# Reading a Two-Helix Interface on a YubB Ferredoxin-Like Domain

## The starting design and how it sits

The target is a YubB ferredoxin-like domain-containing protein from Bacillales; the sequence shown may be one domain of it. The binder is a small helical protein.

Target sequence: MGRSFANLHIKSGSFEKTVEALKKLSEERAEVLGYSSTQDEAADVSERSVGEWKSNQPDTEAQKPKVVMHISKSNDNWISVLHDYFVWGTVKKIGKALSQLIEEPVMTAGYINEEIFELSFYENGEIQAEKIFCEPWTRDEYGLKEERLHDDYMREALGMRVEDFDSFIKLTSPEQAADKLSQLTGIPIWSDSEWLPYEEKLRDQFGQYEFRIENA

Starting design: MSDDDEIVEELLEILSRMDDATLTKLQIAAAYRDDENADFFDLLAVLVKRVENNPYYPAEHRRRRRRR

The two are predicted to dock like this:
């Protein structure tokens, strides 16, 4: 059984602006983070499904829904985010949405079971580039759609030397590509919110932040 | 304590019996949906990841040994 992960990164030197954008995303677009607006939530709390409340319940009171994100200043240029709703597909939708709320580039990384590693880049709600690293037969096996290649954009966004980028971008092994990207950038590519209970080093790297959905 | 939590647990049990190729197909199919069911399929993909990452779900139900 291989591992799967998804994470999101913002190319920004301003931690405070990034956290503010994530707060705004949580308040305005909670549905892309898996919080159902189809509960008919214009309705009152008494009609709300209890599933979300149970996951956060202390013994003595009803808990209001909140978004929990784990955020790290990965290096001088990148801020990294983990969330329970991140998987290969959803992290891209969330990255696109976040890129409407912050001017800096947003990069998403998704990894499926040692077979697929994908990077996607968004600015201003628009995809700029994406690359899928996989063995040649995997594309046909799973019917993967063509990615939007833009090598110059990706190299510049990642801050890589041409030689390093050329050796990275041609990899077909998802594991090797994820390892190489992590080595070259220092971004915590090998990370997922599901791993936090089990990996102390990862837990120590990320701070926990909570945003209330009902706070305007 | 909720019916929604029971449904999620039943879905996790069902997903844990699927093989890796099927789980990958589900994740990819979920990501490509953009219709009225997209939200449900996004949740399903999240649950697939939990199954893939969860050491407590027996891999033997999906396949015995991929490496051997």
């Amino acid at each position: 059984m291989g591992r799967s992960f998804a994470n999101l990164h913002i190319k920004s030197g301003s931690f405070e602006k990034t956290v503010e954008a994530l707060k705004k995303l949580s308040e305005e677009r909670a549905e892309v983070l898996g919080y159902s607006s189809t509960q008919d939530e214009a309705a009152d709390v008494s009609e709300r499904s209890v599933g979300e409340w149970k996951s956060n319940q202390p013994d003595t009171e009803a808990q209001k829904p909140k978004v929990v994100m784990h955020i790290s200043k990965s290096n001088d240029n990148w801020i990294s985010v983990l969330h329970d709703y991140f998987v290969w597909g959803t992290v891209k939708k969330i990255g696109k949405a976040l890129s409407q709320l912050i001017e800096e580039p947003v990069m998403t990384a998704g990894y499926i079971n040692e077979e697929i590693f994908e990077l996607s880049f968004y600015e201003n709600g628009e995809i700029q580039a994406e690359k899928i690293f996989c063995e040649p037969w995997t594309r046909d096996e799973y019917g993967l759609k063509e990615e939007r290649l833009h090598d110059d954009y990706m190299r510049e966004a990642l801050g890589m030397r041409v030689e390093d980028f050329d050796s990275f971008i041609k990899l077909t092994s998802p594991e090797q590509a994820a390892d190489k990207l992590s080595q070259l950038t220092g971004i915590p590519i090998w990370s997922d919110s599901e791993w936090l209970p089990y990996e102390e080093k990862l837990r120590d790297q990320f701070g926990q932040y909570e945003f209330r959905i009902e706070n305007a | 304590m909720s019916d929604d939590d029971e449904i999620v647990e039943e879905l996790l049990e069902i997903l844990s019996r699927m093989d890796d190729a099927t789980l990958t197909k589900l994740q990819i199919a979920a990501a490509y949906r953009d219709d009225e069911n997209a939200d449900f399929f996004d949740l399903l993909a999240v649950l697939v990841k939990r199954v893939e990452n969860n050491p407590y779900y027996p891999a033997e139900h999906r396949r015995r040994r991929r490496r051997r």

The poses and verdicts here are all computed predictions; nothing has been measured.

Helices 2 and 3 of the binder make nearly all the contact. On helix 2, T24, K25 and I28 pack against the target's Y142, while I28, A31 and Y32 lie on its W88. The side chain of Y32 also hydrogen-bonds to the backbone of the target's K145. On helix 3, D42 forms a salt bridge with the target's K93, and V46 packs on Y85 and V87. Further along, K49 pairs with the target's D192 and R50 with its E194, while E52 and N53 hydrogen-bond to S4.

Each variant is compared with the best design so far and replaces it only if it is predicted to be better.

## Where helix 3 meets D192 and E194, and helix 2 begins

What happens with A31→S + R50→F, one mutation on each contact helix?

Result: predicted affinity is lower, and the starting design stays the best so far. S31 still packs on the target's W88. F50 gives up the salt bridge with the target's E194 and rests on K54 instead. Losing a charge pair opposite an acid is a likely reason, though the two mutations were not separated.

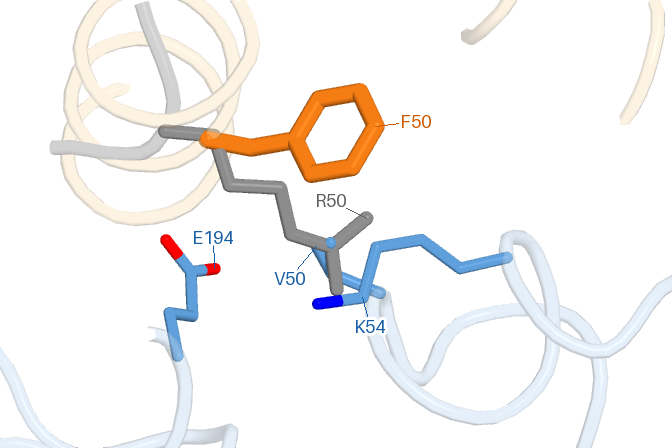
Close-up of R50→F, with the old side chain gray, the new one orange and the target's V50, K54 and E194 blue. These views use one predicted model apiece and draw its polar contacts as dashes; a bond that most other predictions lack is treated as absent in the text.

How does the interface respond to D20→E + A21→E + R33→N, two mutations at the start of helix 2 and one in the loop after it?

Result: the variant is predicted to be neutral, so it is not carried forward. E20 now packs on the target's N113, which D20 only grazed. E21, however, sits near the target's E141, acid beside acid. N33 touches K93 as lightly as R33 did. Gains and losses may simply offset each other.

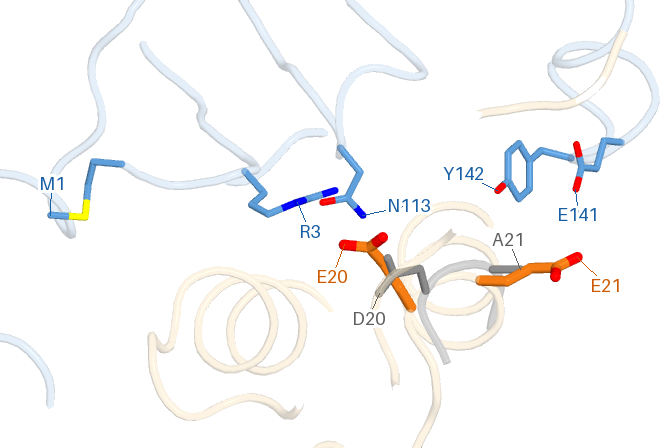
Close-up of D20→E and A21→E, with the target's M1, R3, N113, E141 and Y142.

Can helix 3 take K49→F + R50→I, with R62→Q in the tail?

Result: the modelled interface deteriorates severely, and the best design so far is unchanged. The prediction gives no trustworthy placement, so there are no new contacts to read. What is given up is clear: K49 and R50 had paired with the target's D192 and E194. Uncharged, greasy side chains probably suit that acidic corner poorly.

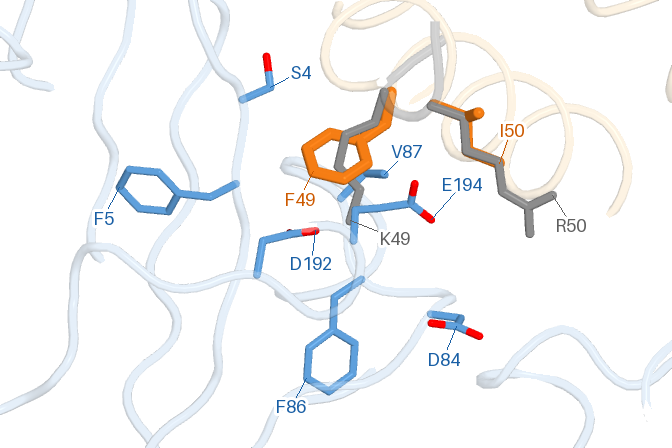
Close-up of K49→F and R50→I, laid onto the earlier design's pose, with the target's S4, F5, D84, F86, V87, D192 and E194.

And what of a small polar residue at the same position, K49→N, together with Q27→V on helix 2?

Result: this pair is predicted to be strongly deleterious, and it is dropped. Again the model offers no reliable pose. N49 has no charge with which to keep the salt bridge to the target's D192, a plausible part of the cost. Q27, which had packed on the target's I112, changed too, so the blame cannot be assigned.

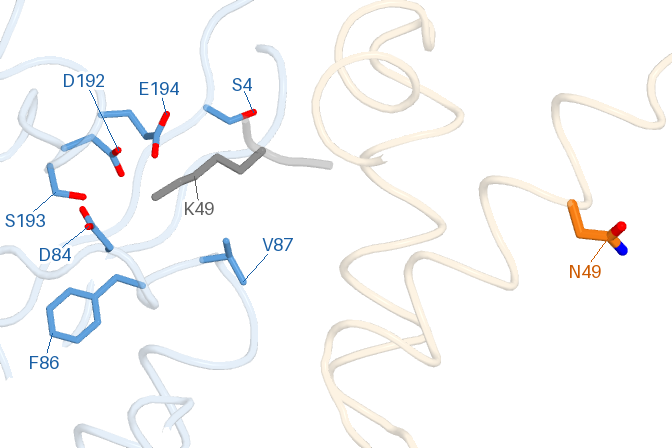
Close-up of K49→N, laid onto the earlier design's pose, with the target's S4, D84, F86, V87, D192, S193 and E194.

## The middle of both helices, near K93 and W88

What do D42→A + A45→R do on helix 3, alongside D4→N on helix 1?

Result: predicted affinity falls, and the best design so far stands. A42 loses the salt bridge with the target's K93 and the packing on Y85 and T90, touching only G89. R45 gains packing on V87. An alanine cannot answer a lysine's charge, which may explain the drop, but the whole binder also settles into a different pose.

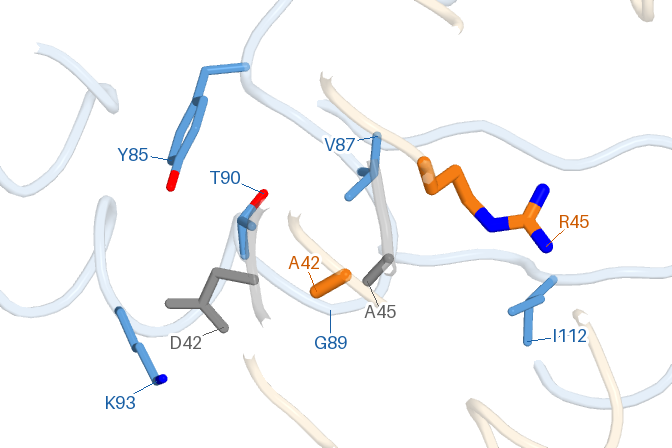
Close-up of D42→A and A45→R, with the target's Y85, V87, G89, T90, K93 and I112.

How does S2→T + Y32→R + K49→H fare, touching the first loop, helix 2 and helix 3?

Result: no real change is predicted, and the variant is set aside. H49 still packs on the target's S4, V87 and D192, adds F5, and replaces the salt bridge to D192 with a hydrogen bond. R32 leaves W88 and hydrogen-bonds to the backbone of Y142 and G143. Residue 2 touches nothing before or after. One polar arrangement seems to stand in for another.

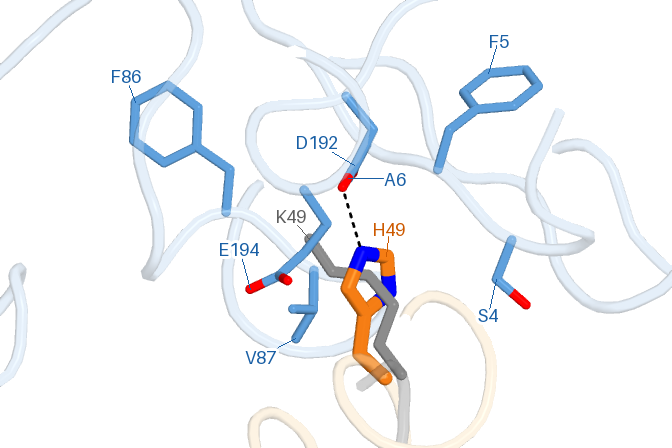
Close-up of K49→H, with the target's S4, F5, A6, F86, V87, D192 and E194.

What if helix 2 carries T24→Y + K25→V where it faces Y142?

Result: the modelled interface is much worse, and the best design so far remains. No dependable pose emerges. T24 had packed on the target's I112 and Y142 and hydrogen-bonded to E115, while K25 lay on Y142. A bulky ring in place of a small threonine may crowd this surface, but the effect of K25→V is not isolated.

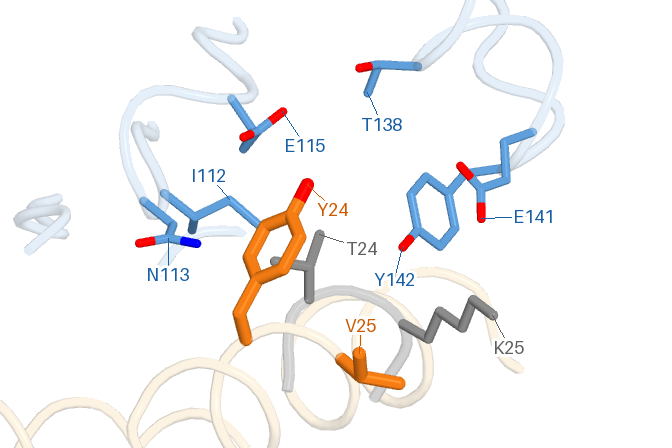
Close-up of T24→Y and K25→V, with the target's I112, N113, E115, T138, E141 and Y142.

What follows from two trims, Y32→F on helix 2 and V46→A on helix 3?

Result: Y32→F + V46→A is predicted to be highly deleterious and goes no further. F32 keeps its packing on the target's W88 and gains L144, but loses the hydrogen bond to the backbone of K145. A46 no longer packs on Y85 and only grazes V87. Lost polarity at one site and lost bulk at the other probably both matter.

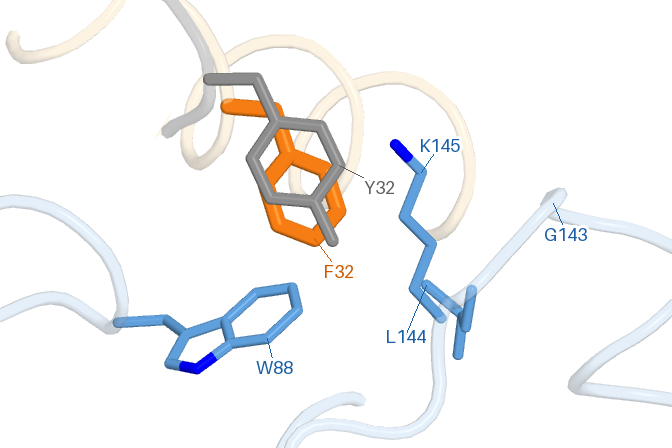
Close-up of Y32→F, with the target's W88, G143, L144 and K145.

## Both ends of the helical face

Position 49 returns: what does an acid do there, in S2→I + D20→E + K49→D?

Result: predicted affinity is far lower, leaving the best design so far in place. The model finds no convincing pose. D49 would put a negative charge where K49 had paired with the target's D192, and like charges repel, a likely contributor. S2→I cannot be excluded as another.

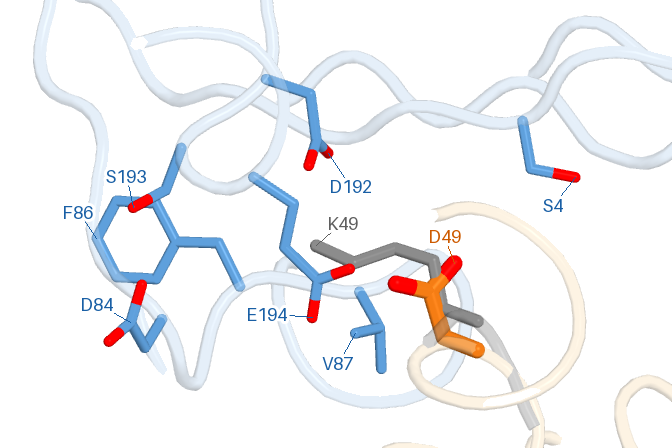
Close-up of K49→D, with the target's S4, D84, F86, V87, D192, S193 and E194.

How does the interface take Y32→R + E52→L, with P58→N in a loop?

Result: the variant is predicted to be deleterious, and it is not kept. R32 trades packing on the target's W88 and K145 for hydrogen bonds to the backbone of Y142 and G143. L52 loses its hydrogen bond to S4 and packs on G2. Residue 58 makes no steady contact either way. The loss of aromatic and polar contacts together is a reasonable suspicion.

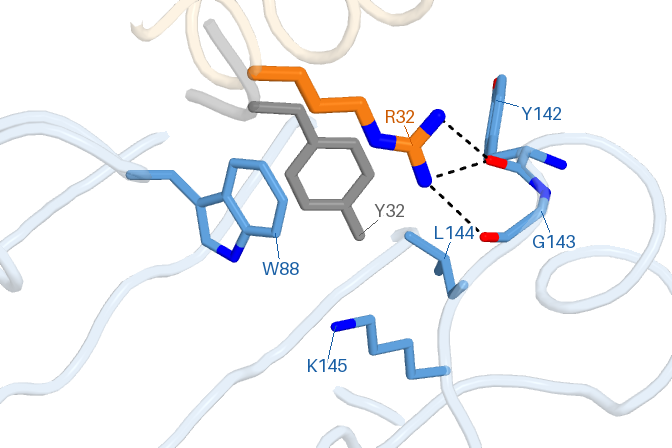
Close-up of Y32→R, with the target's W88, Y142, G143, L144 and K145.

What about A21→K on helix 2 combined with K49→H on helix 3?

Result: the modelled interface improves, and A21→K + K49→H becomes the best design so far. K21 forms salt bridges with the target's E115 and E141, where A21 had barely met Y142. H49 packs on S4, F5 and V87 and hydrogen-bonds to D192. A positive charge between two acids is a sensible explanation, although the mutations share the credit.

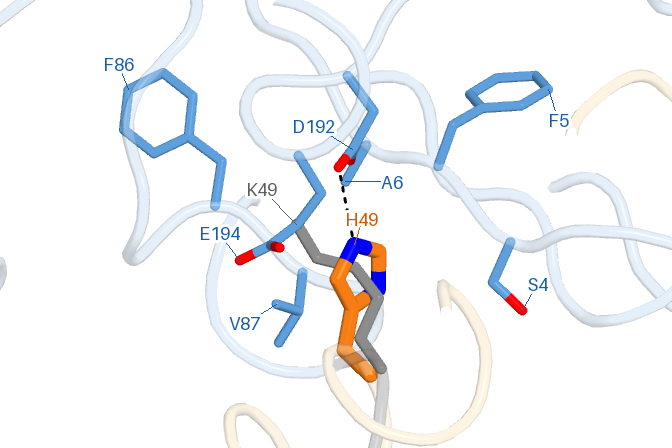
Close-up of K49→H, with the target's S4, F5, A6, F86, V87, D192 and E194.

Starting from that design, what do K25→M + D42→Y + R63→D do on helix 2, helix 3 and the tail?

Result: a large drop in predicted affinity, so all three are discarded. M25 still packs on the target's Y142. Y42 keeps Y85 and T90 but loses the salt bridge with K93. D63 gives up light contact with R3 and E199, and K21 loses its salt bridge with E115. Disturbed charge pairing is the likeliest common thread.

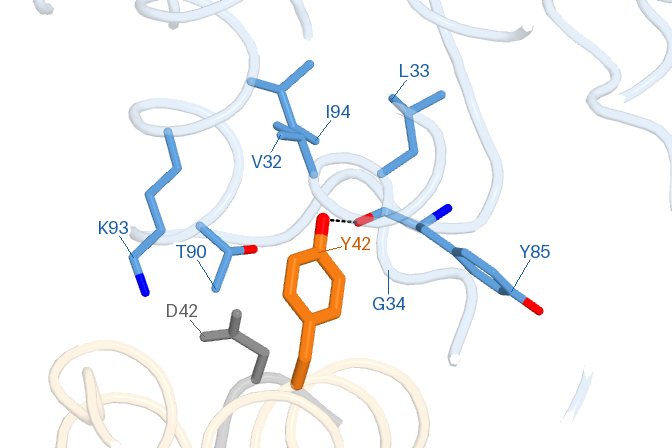
Close-up of D42→Y, with the target's V32, L33, G34, Y85, T90, K93 and I94.

## Loops and the core of helix 2

Do two conservative loop mutations, S2→T + D34→E, register at all?

Result: they are predicted to be neutral, and the best design so far holds. E34 gains a salt bridge with the target's K145, and T2 still touches nothing. The contacts do not explain why the new salt bridge brings no predicted benefit.

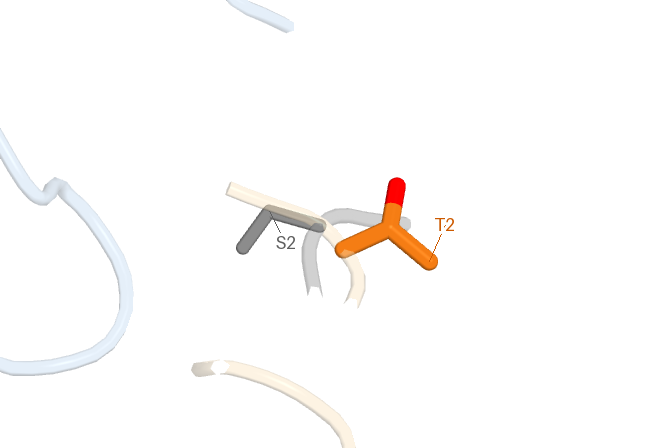
Close-up of S2→T, the old binder laid onto the new pose, with no target residue close enough to be drawn.

What becomes of helix 2 with D20→E + K21→Q + I28→V?

Result: predicted affinity is higher, and this variant takes over as the best design so far. E20 hydrogen-bonds to the target's N113. Q21 swaps salt bridges for a hydrogen bond to E141, while the binder's R63 now pairs with E115 and E141. V28 keeps W88, Y142 and L144 but loses I116. The acids still have a positive partner, which may be why giving up K21 is tolerated.

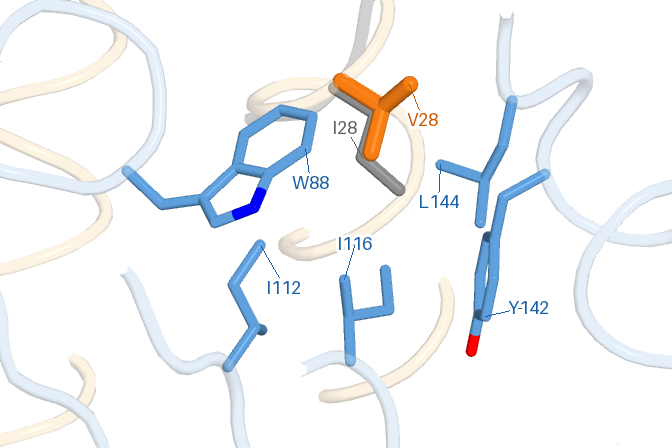
Close-up of I28→V, with the target's W88, I112, I116, Y142 and L144.

How does that design respond to T24→V + Y32→R + R33→Q?

Result: the modelled interface deteriorates, and the mutations are rejected. V24 packs on the target's I112 and Y142 just as T24 did, and Q33 loses only a glancing touch on K93. R32 changes most, leaving W88, L144 and K145 for the backbone of Y142 and G143. Losing the aromatic ring is the likelier cause.

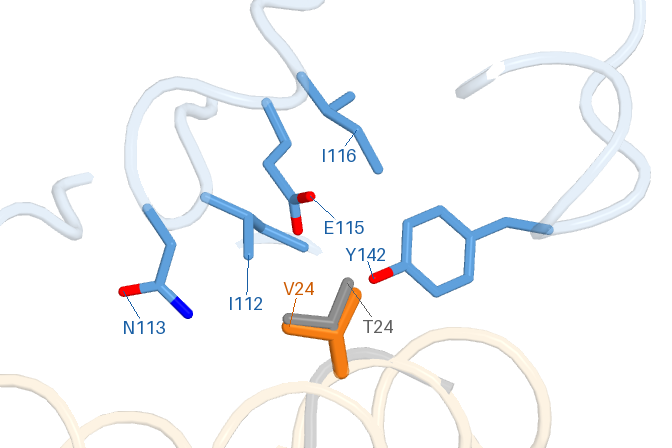
Close-up of T24→V, with the target's I112, N113, E115, I116 and Y142.

The overall best is therefore the starting design with D20→E, A21→Q, I28→V and K49→H.

Final design: MSDDDEIVEELLEILSRMDEQTLTKLQVAAAYRDDENADFFDLLAVLVHRVENNPYYPAEHRRRRRRR

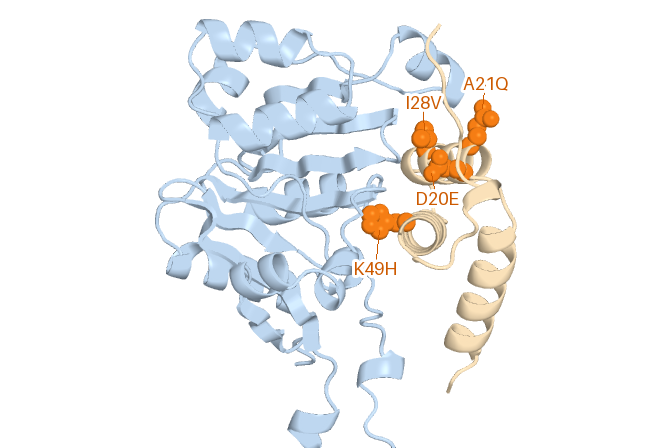
The whole final complex, target pale blue and binder pale orange, with side chains that differ from the start as orange spheres.

## What this target wants from a binder

The predictions favor a helix 2 that is greasy in the middle and polar at its start. Positions 24, 28 and 31 suit small or medium side chains against the target's I112, Y142 and W88. Position 32 favors tyrosine, which offers both a ring and a hydrogen bond; arginine there is neutral at best, and phenylalanine appears only in a much weaker pair. At 20 and 21, glutamate and then lysine or glutamine belong to the improved designs.

Helix 3 needs charge and polarity in the right places. An acid at 42 answers the target's K93, and both replacements tried come with losses. Valine at 46 fills the space by Y85 and V87. Position 49 accepts lysine or histidine near D192, while phenylalanine, asparagine and aspartate all occur in much worse variants. Arginine at 50 suits E194, and arginine at 63 can serve E115 and E141.

What to avoid, then, is grease or negative charge facing the target's acids, and the loss of the ring over W88. Most of these mutations were tested in company, so each lesson is a leaning, not a proof.